Fitting a minibinder to the alpha subunit of protocatechuate 3,4-dioxygenase

This site asks a binder to cover hydrophobic side chains without stranding the charged and polar groups among them. On the target, the alpha subunit of protocatechuate 3,4-dioxygenase from Alphaproteobacteria, the strands present aromatic rings alongside a glutamate and an arginine, while the neighboring loops expose backbone groups that need hydrogen bonds. All structures and outcomes here are computed predictions, not experimental measurements.

Target sequence: MTREPQKDGRLKETPSQTAGPYVHIGTAPQSIGREPLPNQPGPVAYDGADSITIEGVIYDGAGEPVRDAMVEFWGADAQGRTGEHGLFGRATSDFKTGEFRFQTVKPGQMKEGLAPRIDFLIFARGINLHLHTRIYFQEDQALVEADPELRRVAPKSRATLIAQRIDGGAKAAYRFDVNLQGENETVFFDV

Starting minibinder, 64 residues: EEVIEFDQAVEALKKSKNYQEFFRKLKEIAPGISDYEGALIYRAATNYLYYGIEPPSKRFRIRR

The starting design is the current lead for the first mutant, Q20→E. Binder Q20, in helix 2, rests against target E84 and hydrogen bonds to the backbone of G86. The variant is predicted to bind far worse. It has no reliable placement, plausibly because glutamate cannot donate that hydrogen bond and brings negative charge up to E84.

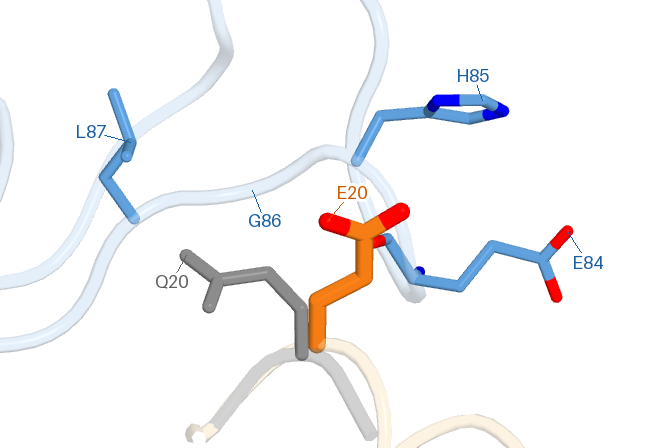
Q20→E, with the old side chain in gray, the new in orange, and target E84, H85, G86 and L87 in blue. In every panel, a dashed line is a polar contact in that particular model; the text follows the consensus of the predictions, so the two can differ.

K17→Y changes a binder loop residue that only grazes target P38 and N39. With it, the modelled hold on the target loosens greatly. No dependable complex emerges, and the lysine's faint contacts do not explain so large a loss.

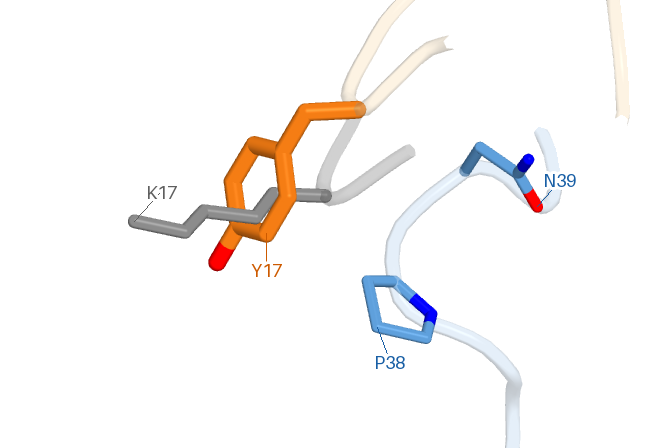
K17→Y beside target P38 and N39.

Y42→L replaces a helix 3 tyrosine that lies against target P41 and F88 and hydrogen bonds to the N39 backbone. In this binder, the substitution sharply reduces predicted binding. The docking becomes uncertain, presumably because leucine has neither the ring's reach nor its hydroxyl.

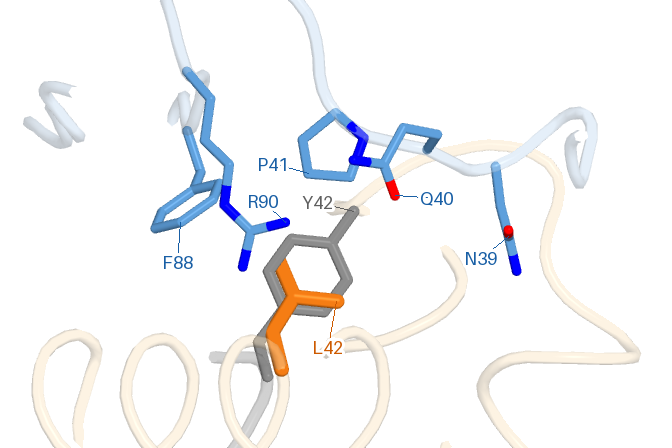
Y42→L with target N39, P41 and F88.

Next comes F6→M + Q8→E + E28→K + L40→Y. Binder L40 brushes target T18, and the others make no steady contact. The short version is that binding is expected to be worse. The binder shifts, bringing its Y40 onto target L11 and its Y51 onto L37, while its T46 loses target P41 and R90 and its Y50 loses packing against Q40. Those losses may outweigh the gains, but no single substitution can be blamed.

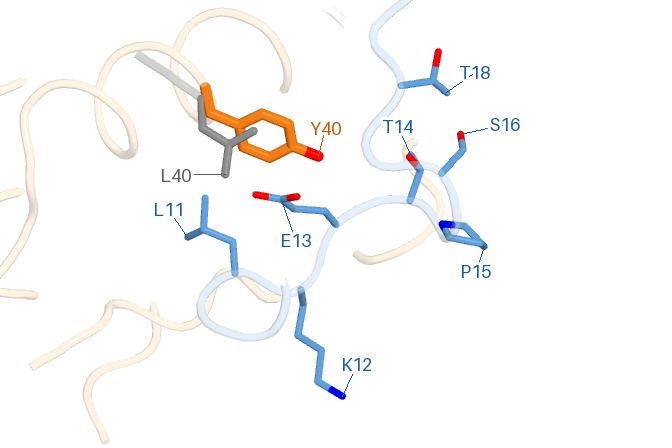
L40→Y with target L11 and T18.

F23→W enlarges a helix 2 ring that sits against target G83 and E84. The calculations indicate that this strongly disfavors complex formation. The binder finds no convincing position, perhaps because the loop leaves too little room for an indole.

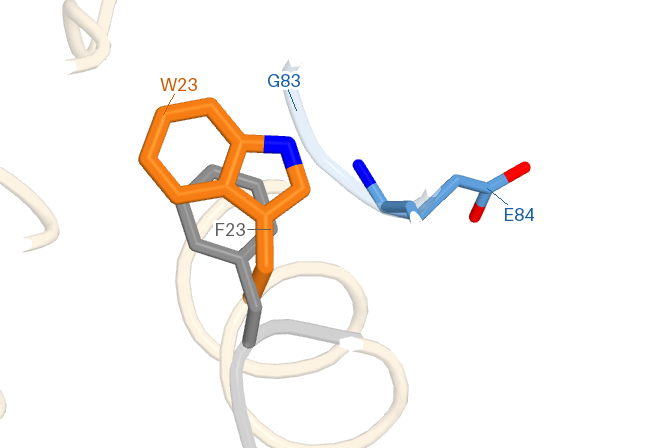
F23→W beside target G83 and E84.

Y36→H alters a helix 3 residue touching target W74 and V191. This mutant is predicted to bind worse. Histidine keeps V191 but loses W74, while binder L40 picks up target Q17. These contacts do not establish whether losing the tyrosine or introducing the histidine is responsible.

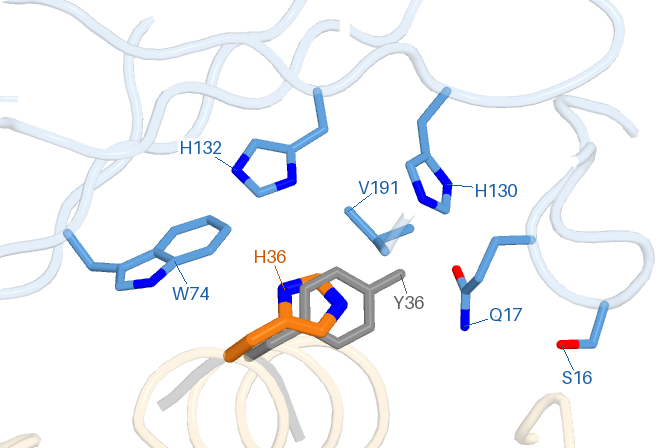
Y36→H with target Q17, W74 and V191.

A39→P changes the helix 3 alanine that nestles against target W74 and F88. The computed hold tightens, and this becomes the current lead. Proline keeps both aromatic partners, and hydrogen bonds appear from binder D35, Y36 and N47 to target T82, R117 and R90, respectively. Proline usually disrupts helices but is tolerated near their beginnings, and here its compact ring may fit the aromatic patch better or stiffen the local backbone.

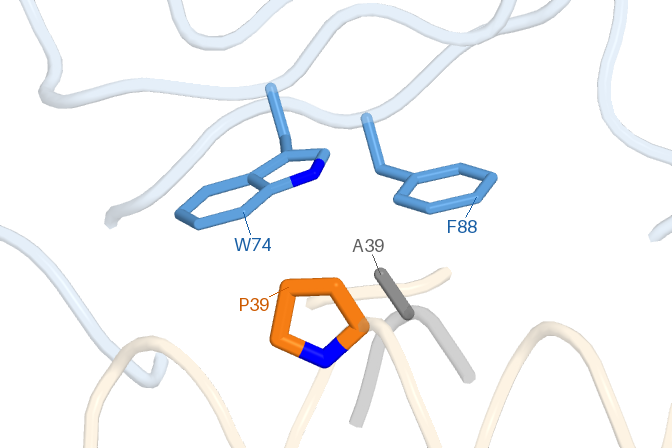
A39→P against target W74 and F88.

In K17→P + R43→K + L49→S + Y50→L, the binder's K17 and L49 merely skim target N39 and L37. Its R43 touches target F123 and forms a salt bridge with E72, and its Y50 lies along target L37, N39, Q40 and P41, hydrogen bonding to that loop's backbone. Together the substitutions greatly reduce predicted binding. No trustworthy arrangement remains. Positions 43 and 50 had the most contact to lose, though neither is isolated here.

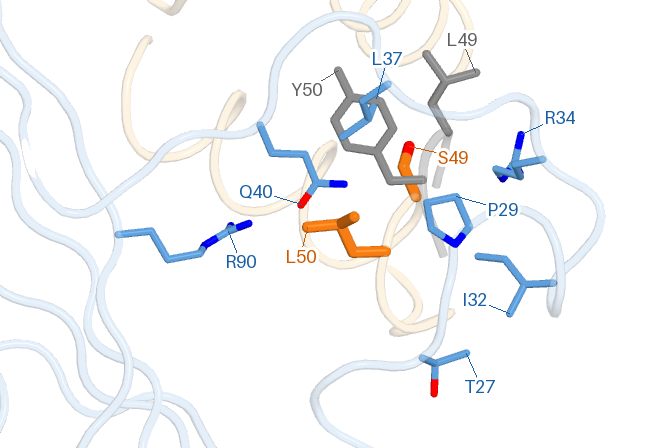
Y50→L and L49→S with target L37, Q40 and R90.

N18→E puts an acid in the binder loop, where asparagine lightly touches target N39. In short, far worse binding is expected. The glutamate makes no steady contact and binder Y50 loses its packing against target P41, changes that seem too small to account for the result.

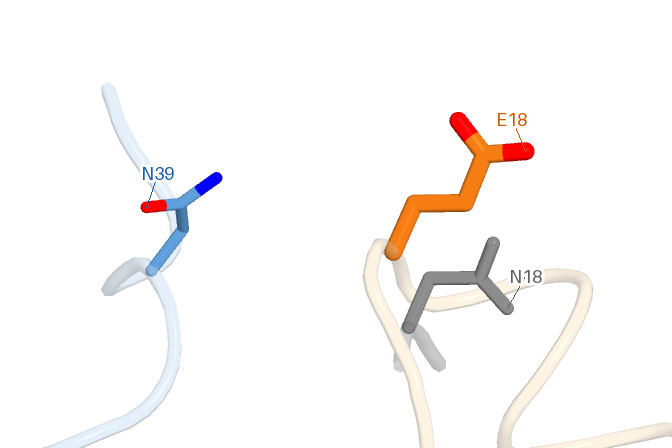
N18→E near target N39.

Y50→F removes the hydroxyl from the helix 3 tyrosine that lies along the target loop and hydrogen bonds to the backbone of N39 and Q40. The calculations indicate that this favors complex formation, so F50 joins P39 in the current lead. The ring stays against target L37 and Q40 as the binder shifts. Binder D35 gains packing against target G83, and binder R43 against L121, while the hydrogen bonds from binder Y36 and T46 to target R117 and R90 disappear. The tyrosine's hydrogen bonds may not have repaid the cost of shedding water, or may have held the helix in a poorer position.

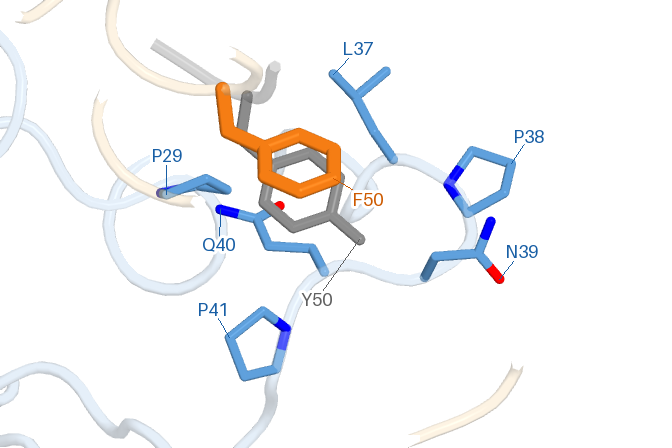
Y50→F along target L37, N39, Q40 and P41.

R63→K exchanges basic residues near the binder's C terminus, which has no steady target contact at this position. The variant is predicted to bind about equally and is not kept. Lysine is just as unengaged, which probably explains the tolerance, although binder D35 loses its packing against target G83.

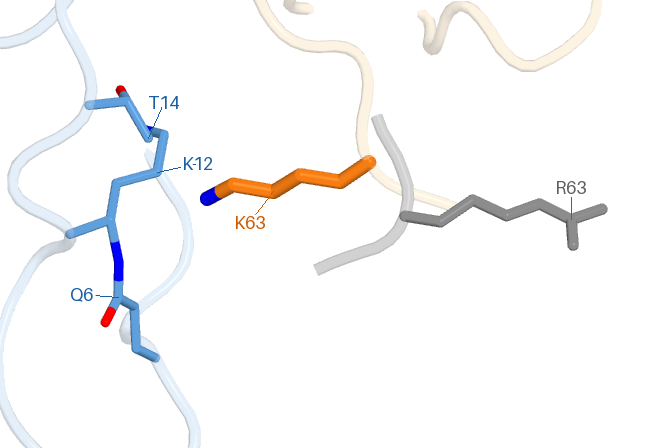
R63→K with target Q6, K12 and T14.

K17→L + F50→M + Y51→Q + K58→P changes two loop lysines and two helix 3 rings. Binder K17 grazes target N39, and binder K58 has no steady partner. The F50 ring meets target L37 and Q40, while the Y51 ring touches target H24 and I25, with a hydrogen bond to Q40. The modelled hold loosens markedly. In the shifted complex, L17 and M50 only brush the target, and Q51 and P58 make no lasting contact. Losing both rings is a plausible cause, though the effects cannot be separated.

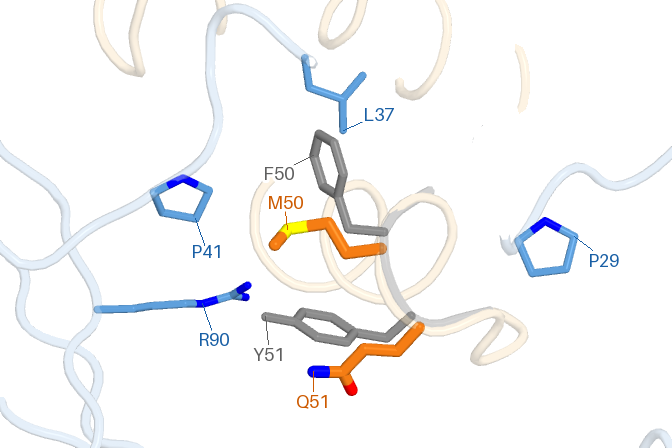
F50→M and Y51→Q near target L37, P41 and R90, with the old binder laid onto the new pose.

R24→K changes a helix 2 residue at the fringe of target E84. In this binder it leaves predicted binding essentially unaltered, and the current lead stands. Lysine keeps the same glancing contact and the same charge, which probably makes the two interchangeable.

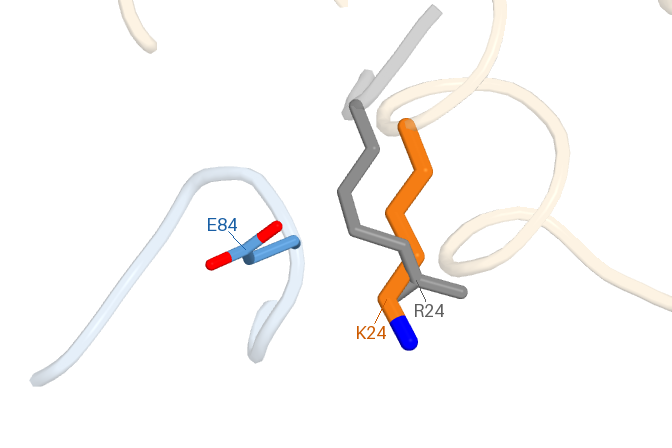
R24→K beside target E84.

F60→G removes a ring from a binder strand where it has no steady target contact. The prediction, briefly, is no real change, and F60 stays. Glycine is also unengaged, but the binder shifts, its L13 backbone hydrogen bonding to target N39 and its F50 reaching P41. Extra contacts evidently need not improve a design.

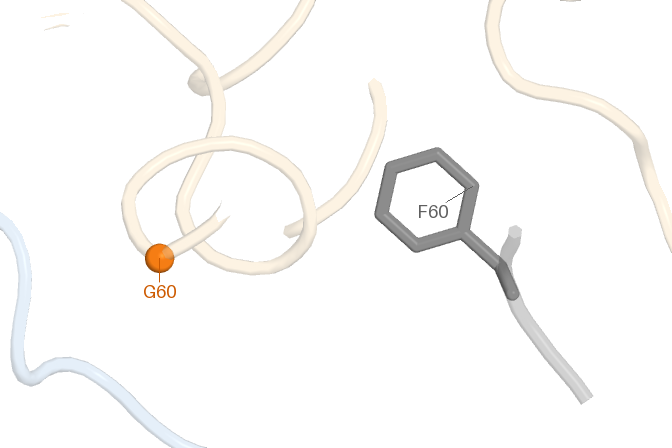
F60→G, with the old binder laid onto the new pose and no target residue close enough to draw.

R43→Q neutralizes the helix 3 arginine that touches target L121 and pairs with E72, close to the positive R90. The calculations indicate that this heavily disfavors complex formation. The binder shifts, and glutamine hydrogen bonds to target E72 and touches F123. Since neither this nor new hydrogen bonds elsewhere compensate, the salt bridge seems worth more than relief from the nearby like charge.

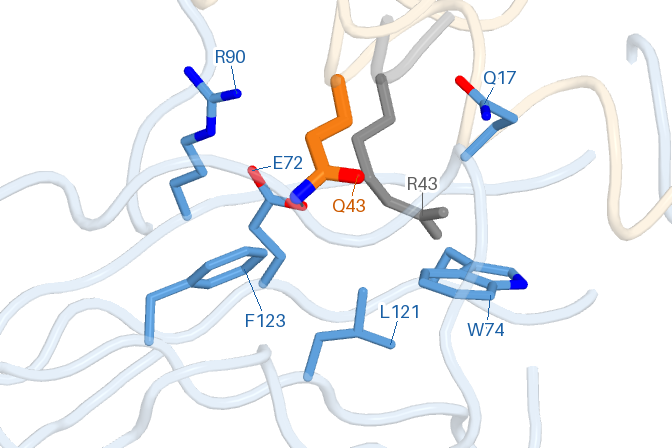
R43→Q among target E72, R90, L121 and F123.

Q20→E + R24→K + F50→L + Y51→F involves helices 2 and 3. Binder Q20 engages target E84, H85 and G86, and binder R24 skims E84. The two rings both meet target Q40, with F50 also on L37 and Y51 on H24 and I25. This mutant is predicted to bind far worse and cannot be placed reliably. Q20→E was very damaging alone in the starting design and may suffice here, whereas R24→K alone was neutral. The ring substitutions cannot be judged separately.

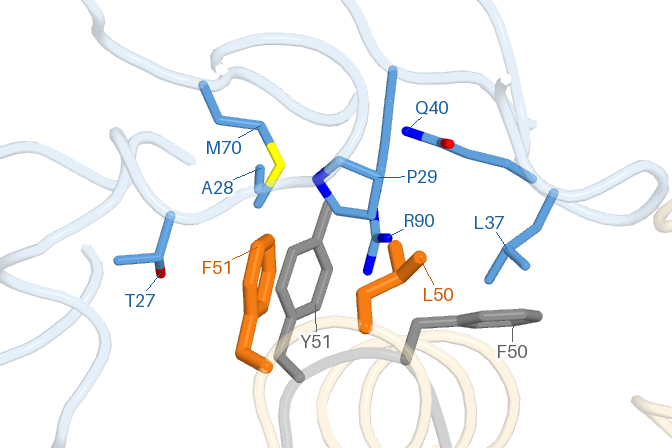
Y51→F and F50→L with target L37, Q40, M70 and R90.

In D7→E + E28→K + Y36→E + L49→Y, only binder Y36 starts with a steady contact, against target W74. With these substitutions the computed hold tightens, and all are carried into the current lead. None of the new side chains steadily touches the target, though binder F50 gains target P41. The contacts do not clearly explain the gain, and no one substitution earns the credit. A ring at position 36 is apparently dispensable in this setting, despite the earlier histidine result.

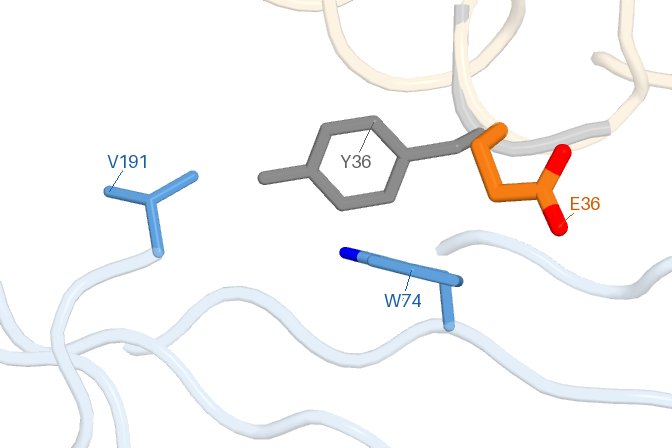
Y36→E with target W74 and V191.

That mutant is the best design overall and is predicted to bind far better than the start. It carries D7→E + E28→K + Y36→E + A39→P + L49→Y + Y50→F, and its interface is modelled with confidence.

Final sequence: EEVIEFEQAVEALKKSKNYQEFFRKLKKIAPGISDEEGPLIYRAATNYYFYGIEPPSKRFRIRR

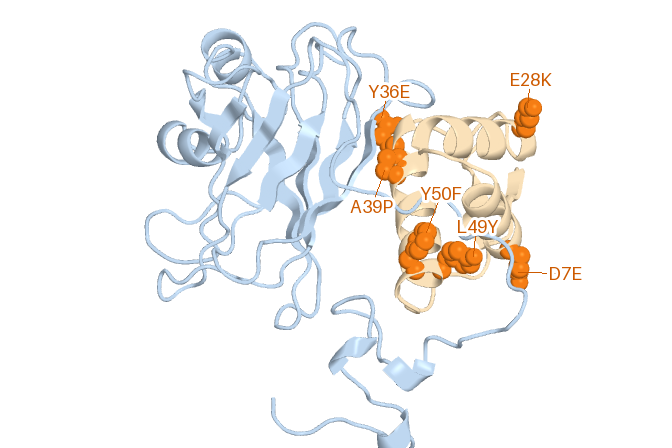
The whole final complex, with the target in pale blue, the binder in pale orange and the side chains that differ from the start as orange spheres.

The predictions favor a binder whose helix 3 carries most of the interface. It does best with a compact proline at 39 against target W74 and F88, a tyrosine at 42 across P41 and F88, and an arginine at 43 paired with E72. Phenylalanine is preferred to tyrosine at 50, along the target's N39 to P41 loop. Binder Y51, D35 and N47 supply hydrogen bonds to target Q40, T82 and R90, respectively, though none was varied alone. On helix 2, the favored partners for the target's G83 to G86 loop are a neutral hydrogen bond donor at 20 and a phenylalanine at 23.

The predictions argue against glutamate at binder positions 18 and 20, tyrosine at 17, tryptophan at 23, histidine at 36, leucine at 42 and loss of the positive charge at 43. Every combination that removed the ring at 50 also fared badly. Lysine at 24 or 63 and glycine at 60 are tolerated, but light contact is no guarantee of freedom, as positions 17 and 18 show.